Mutating a nanobody against an Enterobacteriaceae membrane protein

The starting design is a nanobody that sits against a helical surface of a membrane protein from Enterobacteriaceae. Every structure and outcome described here reflects a computer prediction of the interface, and none comes from an experiment.

Target sequence, possibly a single domain: MVTIVRASDIGKPCSPFMSYASGAVLAEQRGDFQKAAEVWSKALVFAHNAVNRQWAGSRIEFCSNAVHRGWGVPDESETV

Starting nanobody: QVQLQESGGGLVQPGGSLRLSCAASGSLSGININGWYRQAPGKQRELVAAIISGGVTAYADSVKGRFTISRDNAKNTVYLQMNSLKPEDTAVYYCTALPFGSNVEYWGQGTQVTVSS

Modelled complex:
């Protein structure tokens, strides 16, 4: 939570890491864990400190596992 | 402490392959992220590949599809298989290990990779 990117921050310059991290968080929130894992992998490339590397790595692993388990697949909206 | 020693660098022609090895002094079980970075002369250091404790991998776009990171926990060794090498891959390559929850990332001494026609 310490590195939360909020909607109010969108209009200001972000580091490349925070730009990718914010996009990845948005993808997670809409349940697109495949896209989230891809974007977190790009964020990892730009992580210049251990905290950000730990965070991105943790989210890559979570999102990749979520894809394998089928999480984020819409269930109600497609059936009716 | 974890000490890291790279090997496998050298001179190769464009289109060639090399496999880098990174031997760790001790178990990799406490390591969250193993990585390979490279630094070309006059450029900033960049991450090219990472393998996370659960086995998930990540790659820079510039190497995706050509490089493969792997880890052998029994041998405490991390590898980087580099295929379809290009002159722009010329750099010193460093392996790294980031322990869980640590602010300290361990770095090897580096190994030179030169891709030249």
């Amino acid at each position: 939570m310490v590195t939360i990117v909020r909607a109010s921050d969108i209009g200001k310059p972000c580091s490349p890491f925070m730009s990718y991290a914010s996009g990845a968080v948005l993808a997670e929130q809409r349940g697109d864990f495949q896209k989230a894992a891809e974007v977190w992998s790009k964020a990892l490339v730009f992580a210049h400190n251990a905290v950000n590397r730990q965070w991105a790595g943790s989210r890559i692993e979570f999102c990749s596992n979520a894809v394998h388990r089928g999480w984020g697949v819409p269930d109600e909206s497609e059936t009716v | 402490q974890v000490q890291l020693q790279e090997s496998g660098g050298g001179l190769v022609q464009p289109g060639g392959s090399l496999r880098l090895s990174c031997a760790a002094s001790g178990s990799l079980s406490g390591i969250n992220i193993n990585g390979w970075y490279r630094q070309a002369p006059g450029k900033q250091r960049e991450l090219v590949a990472a393998i996370i404790s659960g086995g998930v991998t990540a790659y820079a776009d510039s190497v995706k599809g050509r490089f493969t990171i792997s880890r052998d926990n029994a041998k405490n060794t991390v590898y980087l298989q580099m295929n379809s090498l290009k002159p722009e891959d010329t750099a010193v390559y460093y392996c790294t290990a980031l322990p869980f929850g640590s602010n300290v990332e361990y770095w090897g001494q580096g190994t030179q990779v030169t891709v030249s026609s």

Residues are numbered sequentially along each chain, without an antibody scheme. In CDR1, N32 hydrogen-bonds to target Q54 and I33 rests on target R53. CDR2 lies against target S41, G57, I60, E61 and S64, while framework L47 covers target L44 and V45. In CDR3, P99 and S102 make backbone hydrogen bonds to target Q54, and E105 forms a salt bridge with target R53. Each candidate is made from the best design so far, the incumbent, and compared with it.

The first candidate combines L98I and P99N in CDR3, where L98 touches target A50 and Q54 and P99 bonds to Q54. Predicted binding is reduced. I98 meets target R53 and Q54, N99 only grazes Q54, and binder N32 switches its hydrogen bond to target E61. The loop may have shifted, though either mutation could be responsible.

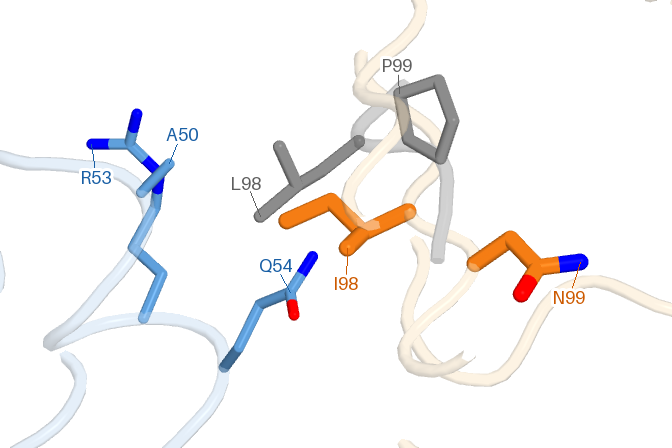
L98I and P99N beside target A50, R53 and Q54, with old side chains gray, new ones orange and target residues blue. Only one of the repeated predictions is pictured each time, with dashes for its possible hydrogen bonds; the text counts only contacts that most of the models share.

Next comes L98I alone, replacing the leucine against target A50 and Q54. It ranks lower than the starting design. Its placement on the target is uncertain, so contacts cannot explain the loss.

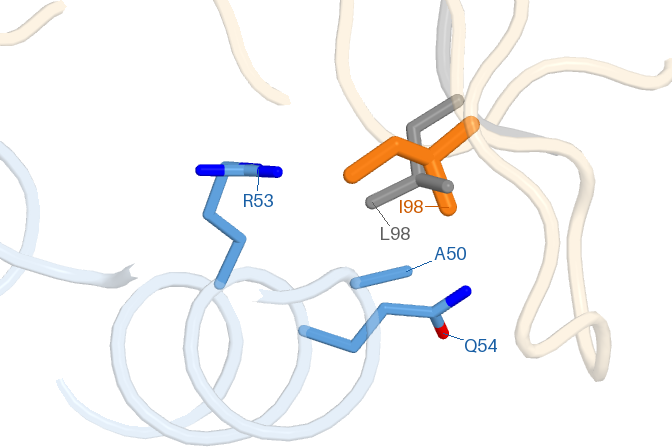
L98I with target A50, R53 and Q54.

V56P changes a CDR2 valine that rests on target I60 and S64. Predicted binding is improved, and this candidate becomes the incumbent. Proline touches the same residues, so the benefit may come from its ring, which restricts the backbone and could hold the loop in a suitable shape.

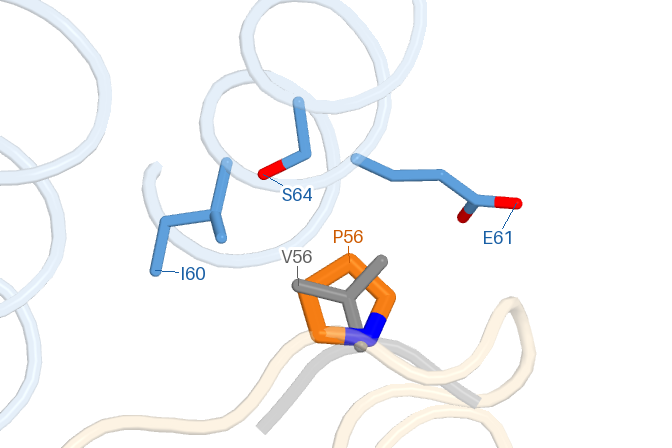
V56P with target I60, E61 and S64.

Y59D in CDR2 and G101R in CDR3 together replace residues that just brush target V45 and Q54, respectively. The result is a predicted gain, and both are carried forward. The new residues remain peripheral, but binder D61 gains a salt bridge to target K42. The benefit may therefore be indirect, and neither mutation can be credited alone.

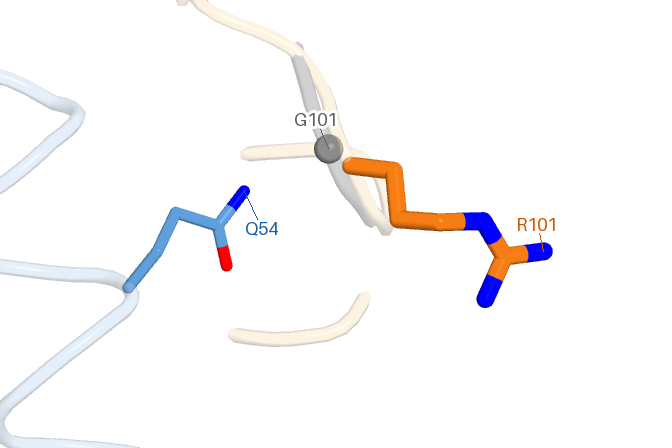
G101R with target Q54.

N103P replaces a CDR3 asparagine at the fringe of target A50 and V51. This candidate ranks far lower. Proline makes little contact itself, while binder N32 loses its bond to target Q54 and binder L47 leaves target L44. A backbone constraint here probably disturbs how the whole nanobody sits.

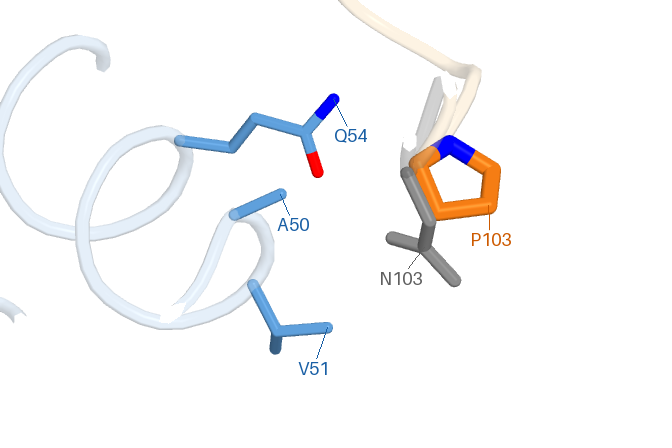
N103P with target A50, V51 and Q54.

P56I exchanges the CDR2 proline, which in the incumbent touches target I60. Predicted binding is greatly reduced. Isoleucine reaches target I60 and S64, and binder Y37 bonds to target R53, but binder I52 leaves target G57 and the salt bridge to target K42 disappears. Loop shape seems to matter more here than hydrophobic bulk.

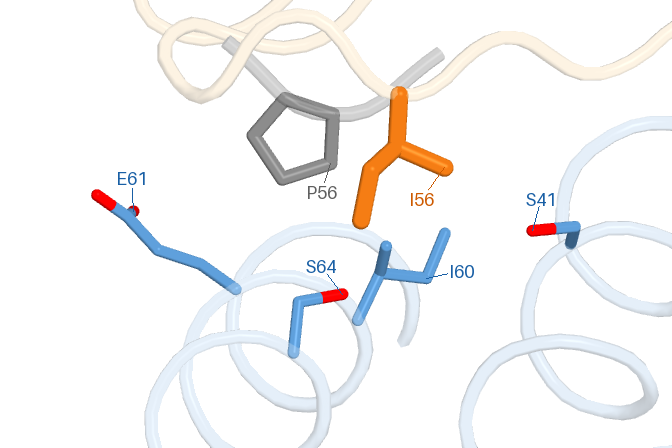
P56I with target S41, I60, E61 and S64.

L98Y puts an aromatic ring where leucine meets target A50 and Q54. A large predicted loss follows. No reliable binding arrangement emerges, so it is only a guess that tyrosine is too bulky for the space.

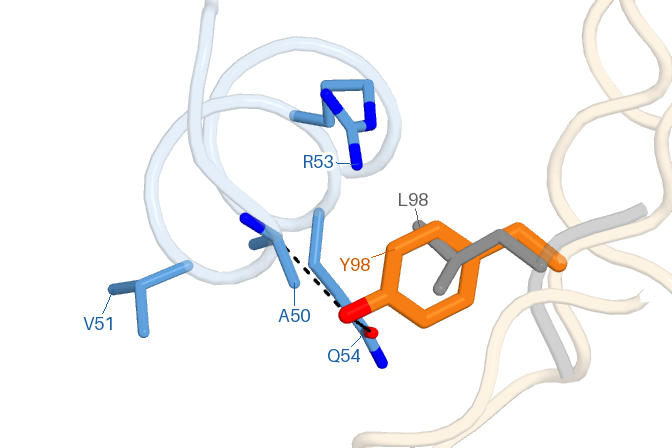
L98Y with target A50, V51, R53 and Q54.

G54D and S102R are tried together. Binder G54 lies at the edge of target E61, and binder S102 makes a backbone hydrogen bond to target Q54. The pair ranks far below the incumbent. R102 keeps that bond, while D54 brings a negative charge close to the negative E61. Repulsion is a plausible cause, although the arginine may also contribute.

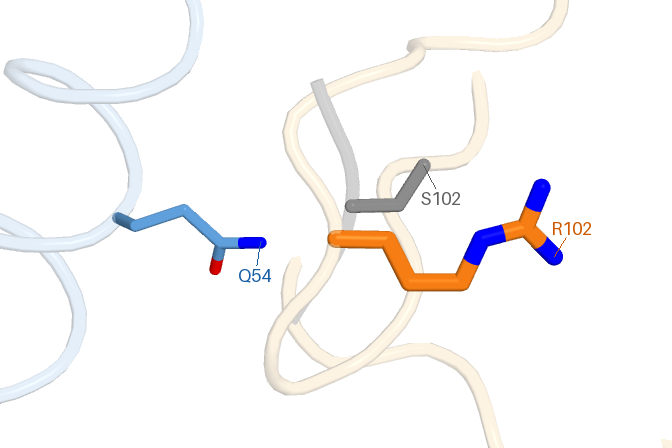
S102R with target Q54.

Another pair, L98F and S102Y, alters the leucine on target A50 and Q54 and the serine bonded to Q54. Predicted binding is reduced. Y102 retains the backbone bond, but F98 lies against target R53 instead, and binder N32 loses its bond to Q54. New contacts with target G57 and E61 apparently fail to offset the disruption around Q54.

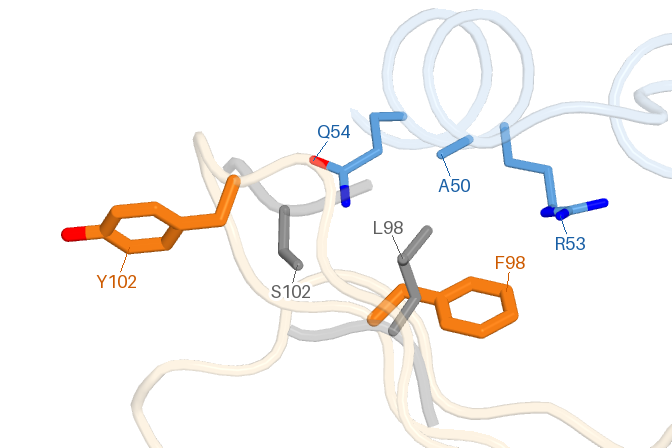
L98F and S102Y with target A50, R53 and Q54.

T57P changes a CDR2 threonine that scarcely reaches target S41. The predicted loss is large, and the nanobody has no dependable placement. Proline removes a backbone hydrogen-bond donor and limits backbone angles, which this position may tolerate poorly even though its neighbor favors proline.

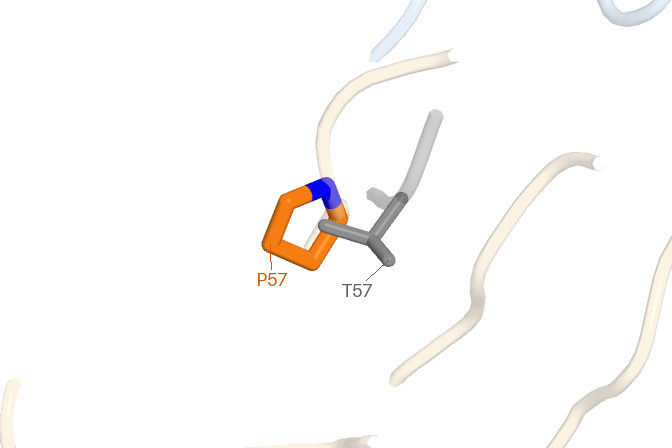
T57P, with no target residue near enough to draw.

A58G removes the binder methyl group that sits on target S41. Predicted binding falls sharply. Glycine hardly contacts S41, and the lost packing, perhaps with a looser backbone, is the likely cost.

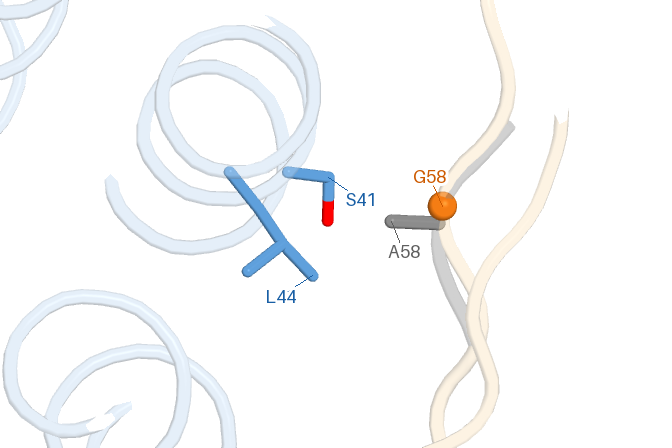
A58G with target S41 and L44.

I33R and E105P replace two partners of target R53, the isoleucine that leans on it and the glutamate that pairs with its charge. The candidate ranks much lower, and its pose cannot be trusted. Adding a positive charge near R53 while removing a negative one is probably unfavorable, and proline could also distort CDR3.

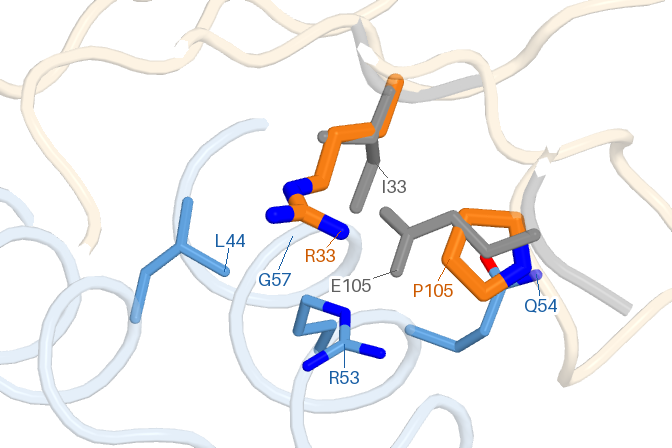
I33R and E105P laid onto the earlier design's pose, with target L44, R53, Q54 and G57.

L98I is now tried in the current incumbent, whose leucine still contacts target A50 and Q54. Predicted binding is again reduced. Isoleucine keeps both contacts and adds target R53, which also bonds to binder Y37. These contacts do not explain the loss, though branching next to the backbone may suit the loop less well.

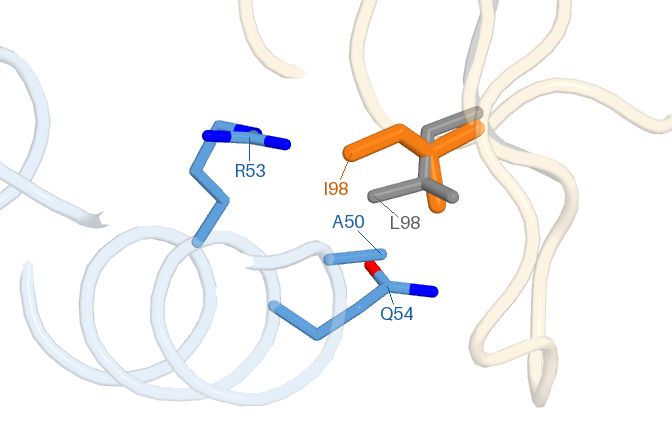
L98I with target A50, R53 and Q54.

P56V restores the original valine in place of the proline on target I60. It ranks far lower. Valine still touches I60, but the salt bridge from binder D61 to target K42 is lost, as it is with isoleucine. This supports the idea that proline helps position the surrounding chain.

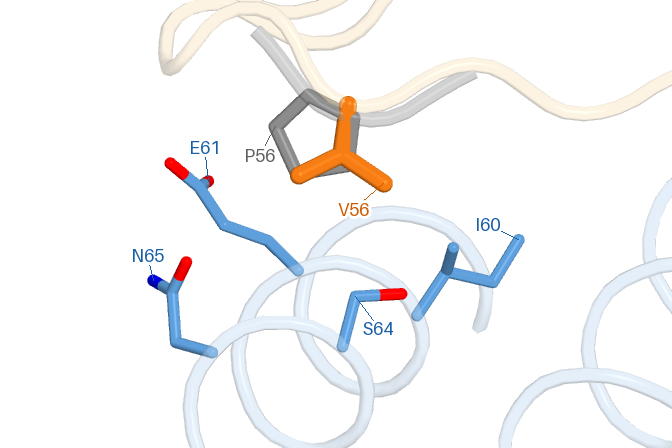
P56V, with the old binder laid onto the new pose, beside target I60, E61, S64 and N65.

I52Q makes a polar residue of the CDR2 isoleucine lying across target G57, I60 and E61. Predicted binding is strongly reduced. Glutamine keeps those neighbors and binder Y37 bonds to target R53, but the bridge to target K42 goes and binder L98 leaves target A50. An amide is probably a poor match for the nonpolar surface of G57 and I60.

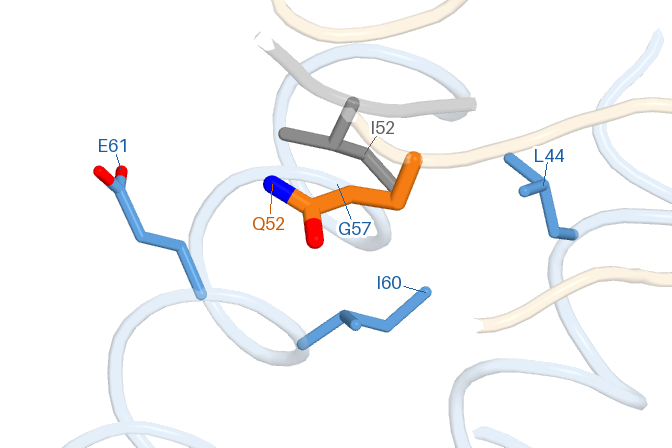
I52Q with target L44, G57, I60 and E61.

N32L replaces the CDR1 asparagine that hydrogen-bonds to target Q54. The candidate ranks higher and becomes the incumbent. Leucine spreads over target Q54, G57, S58 and E61. Binder I33 takes over target G57 from I52, binder L98 moves from target A50 to R53, and binder F100 meets target E61. Broader packing along the helix appears to outweigh the lost hydrogen bond.

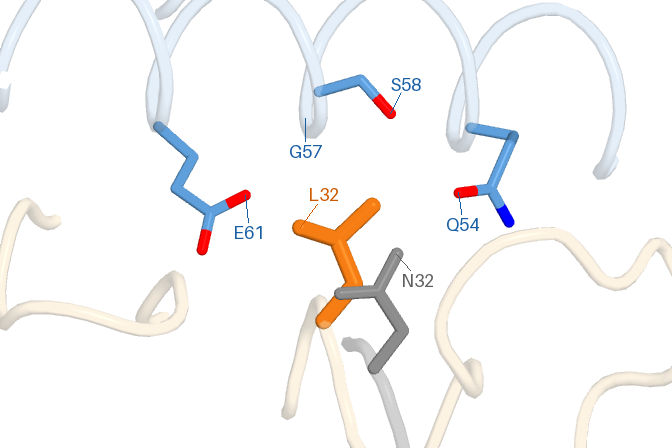
N32L with target Q54, G57, S58 and E61.

The best design overall carries N32L, V56P, Y59D and G101R. It ranks far higher than the start, and its interface is predicted with confidence.

Final nanobody: QVQLQESGGGLVQPGGSLRLSCAASGSLSGILINGWYRQAPGKQRELVAAIISGGPTADADSVKGRFTISRDNAKNTVYLQMNSLKPEDTAVYYCTALPFRSNVEYWGQGTQVTVSS

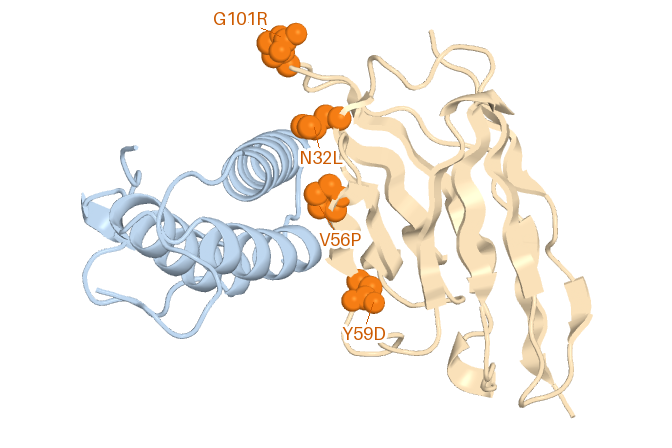
The final complex, with the target pale blue, the binder pale orange and side chains that differ from the start as orange spheres.

The predictions favor a binder that lays nonpolar side chains along the target helix from R53 to S64, with leucine at binder positions 32 and 98, isoleucine at 33 and 52, and proline at 56. Binder A58 and L47 extend that packing to target S41, L44 and V45. Polar contacts complete the modelled interface: CDR3 residues 99, 101 and 102 make backbone hydrogen bonds to target Q54, binder Y37 and the acidic E105 engage target R53, and binder S53 bonds to target E61. Y59D and G101R are supported only as a pair, and the accompanying bridge to target K42 is not among the final contacts.

The predictions disfavor isoleucine or aromatic rings at binder position 98, glutamine at 52, valine or isoleucine at 56, glycine at 58, and proline at 57 or 103. Paired mutations also suggest keeping negative charge away from target E61 and positive charge away from target R53.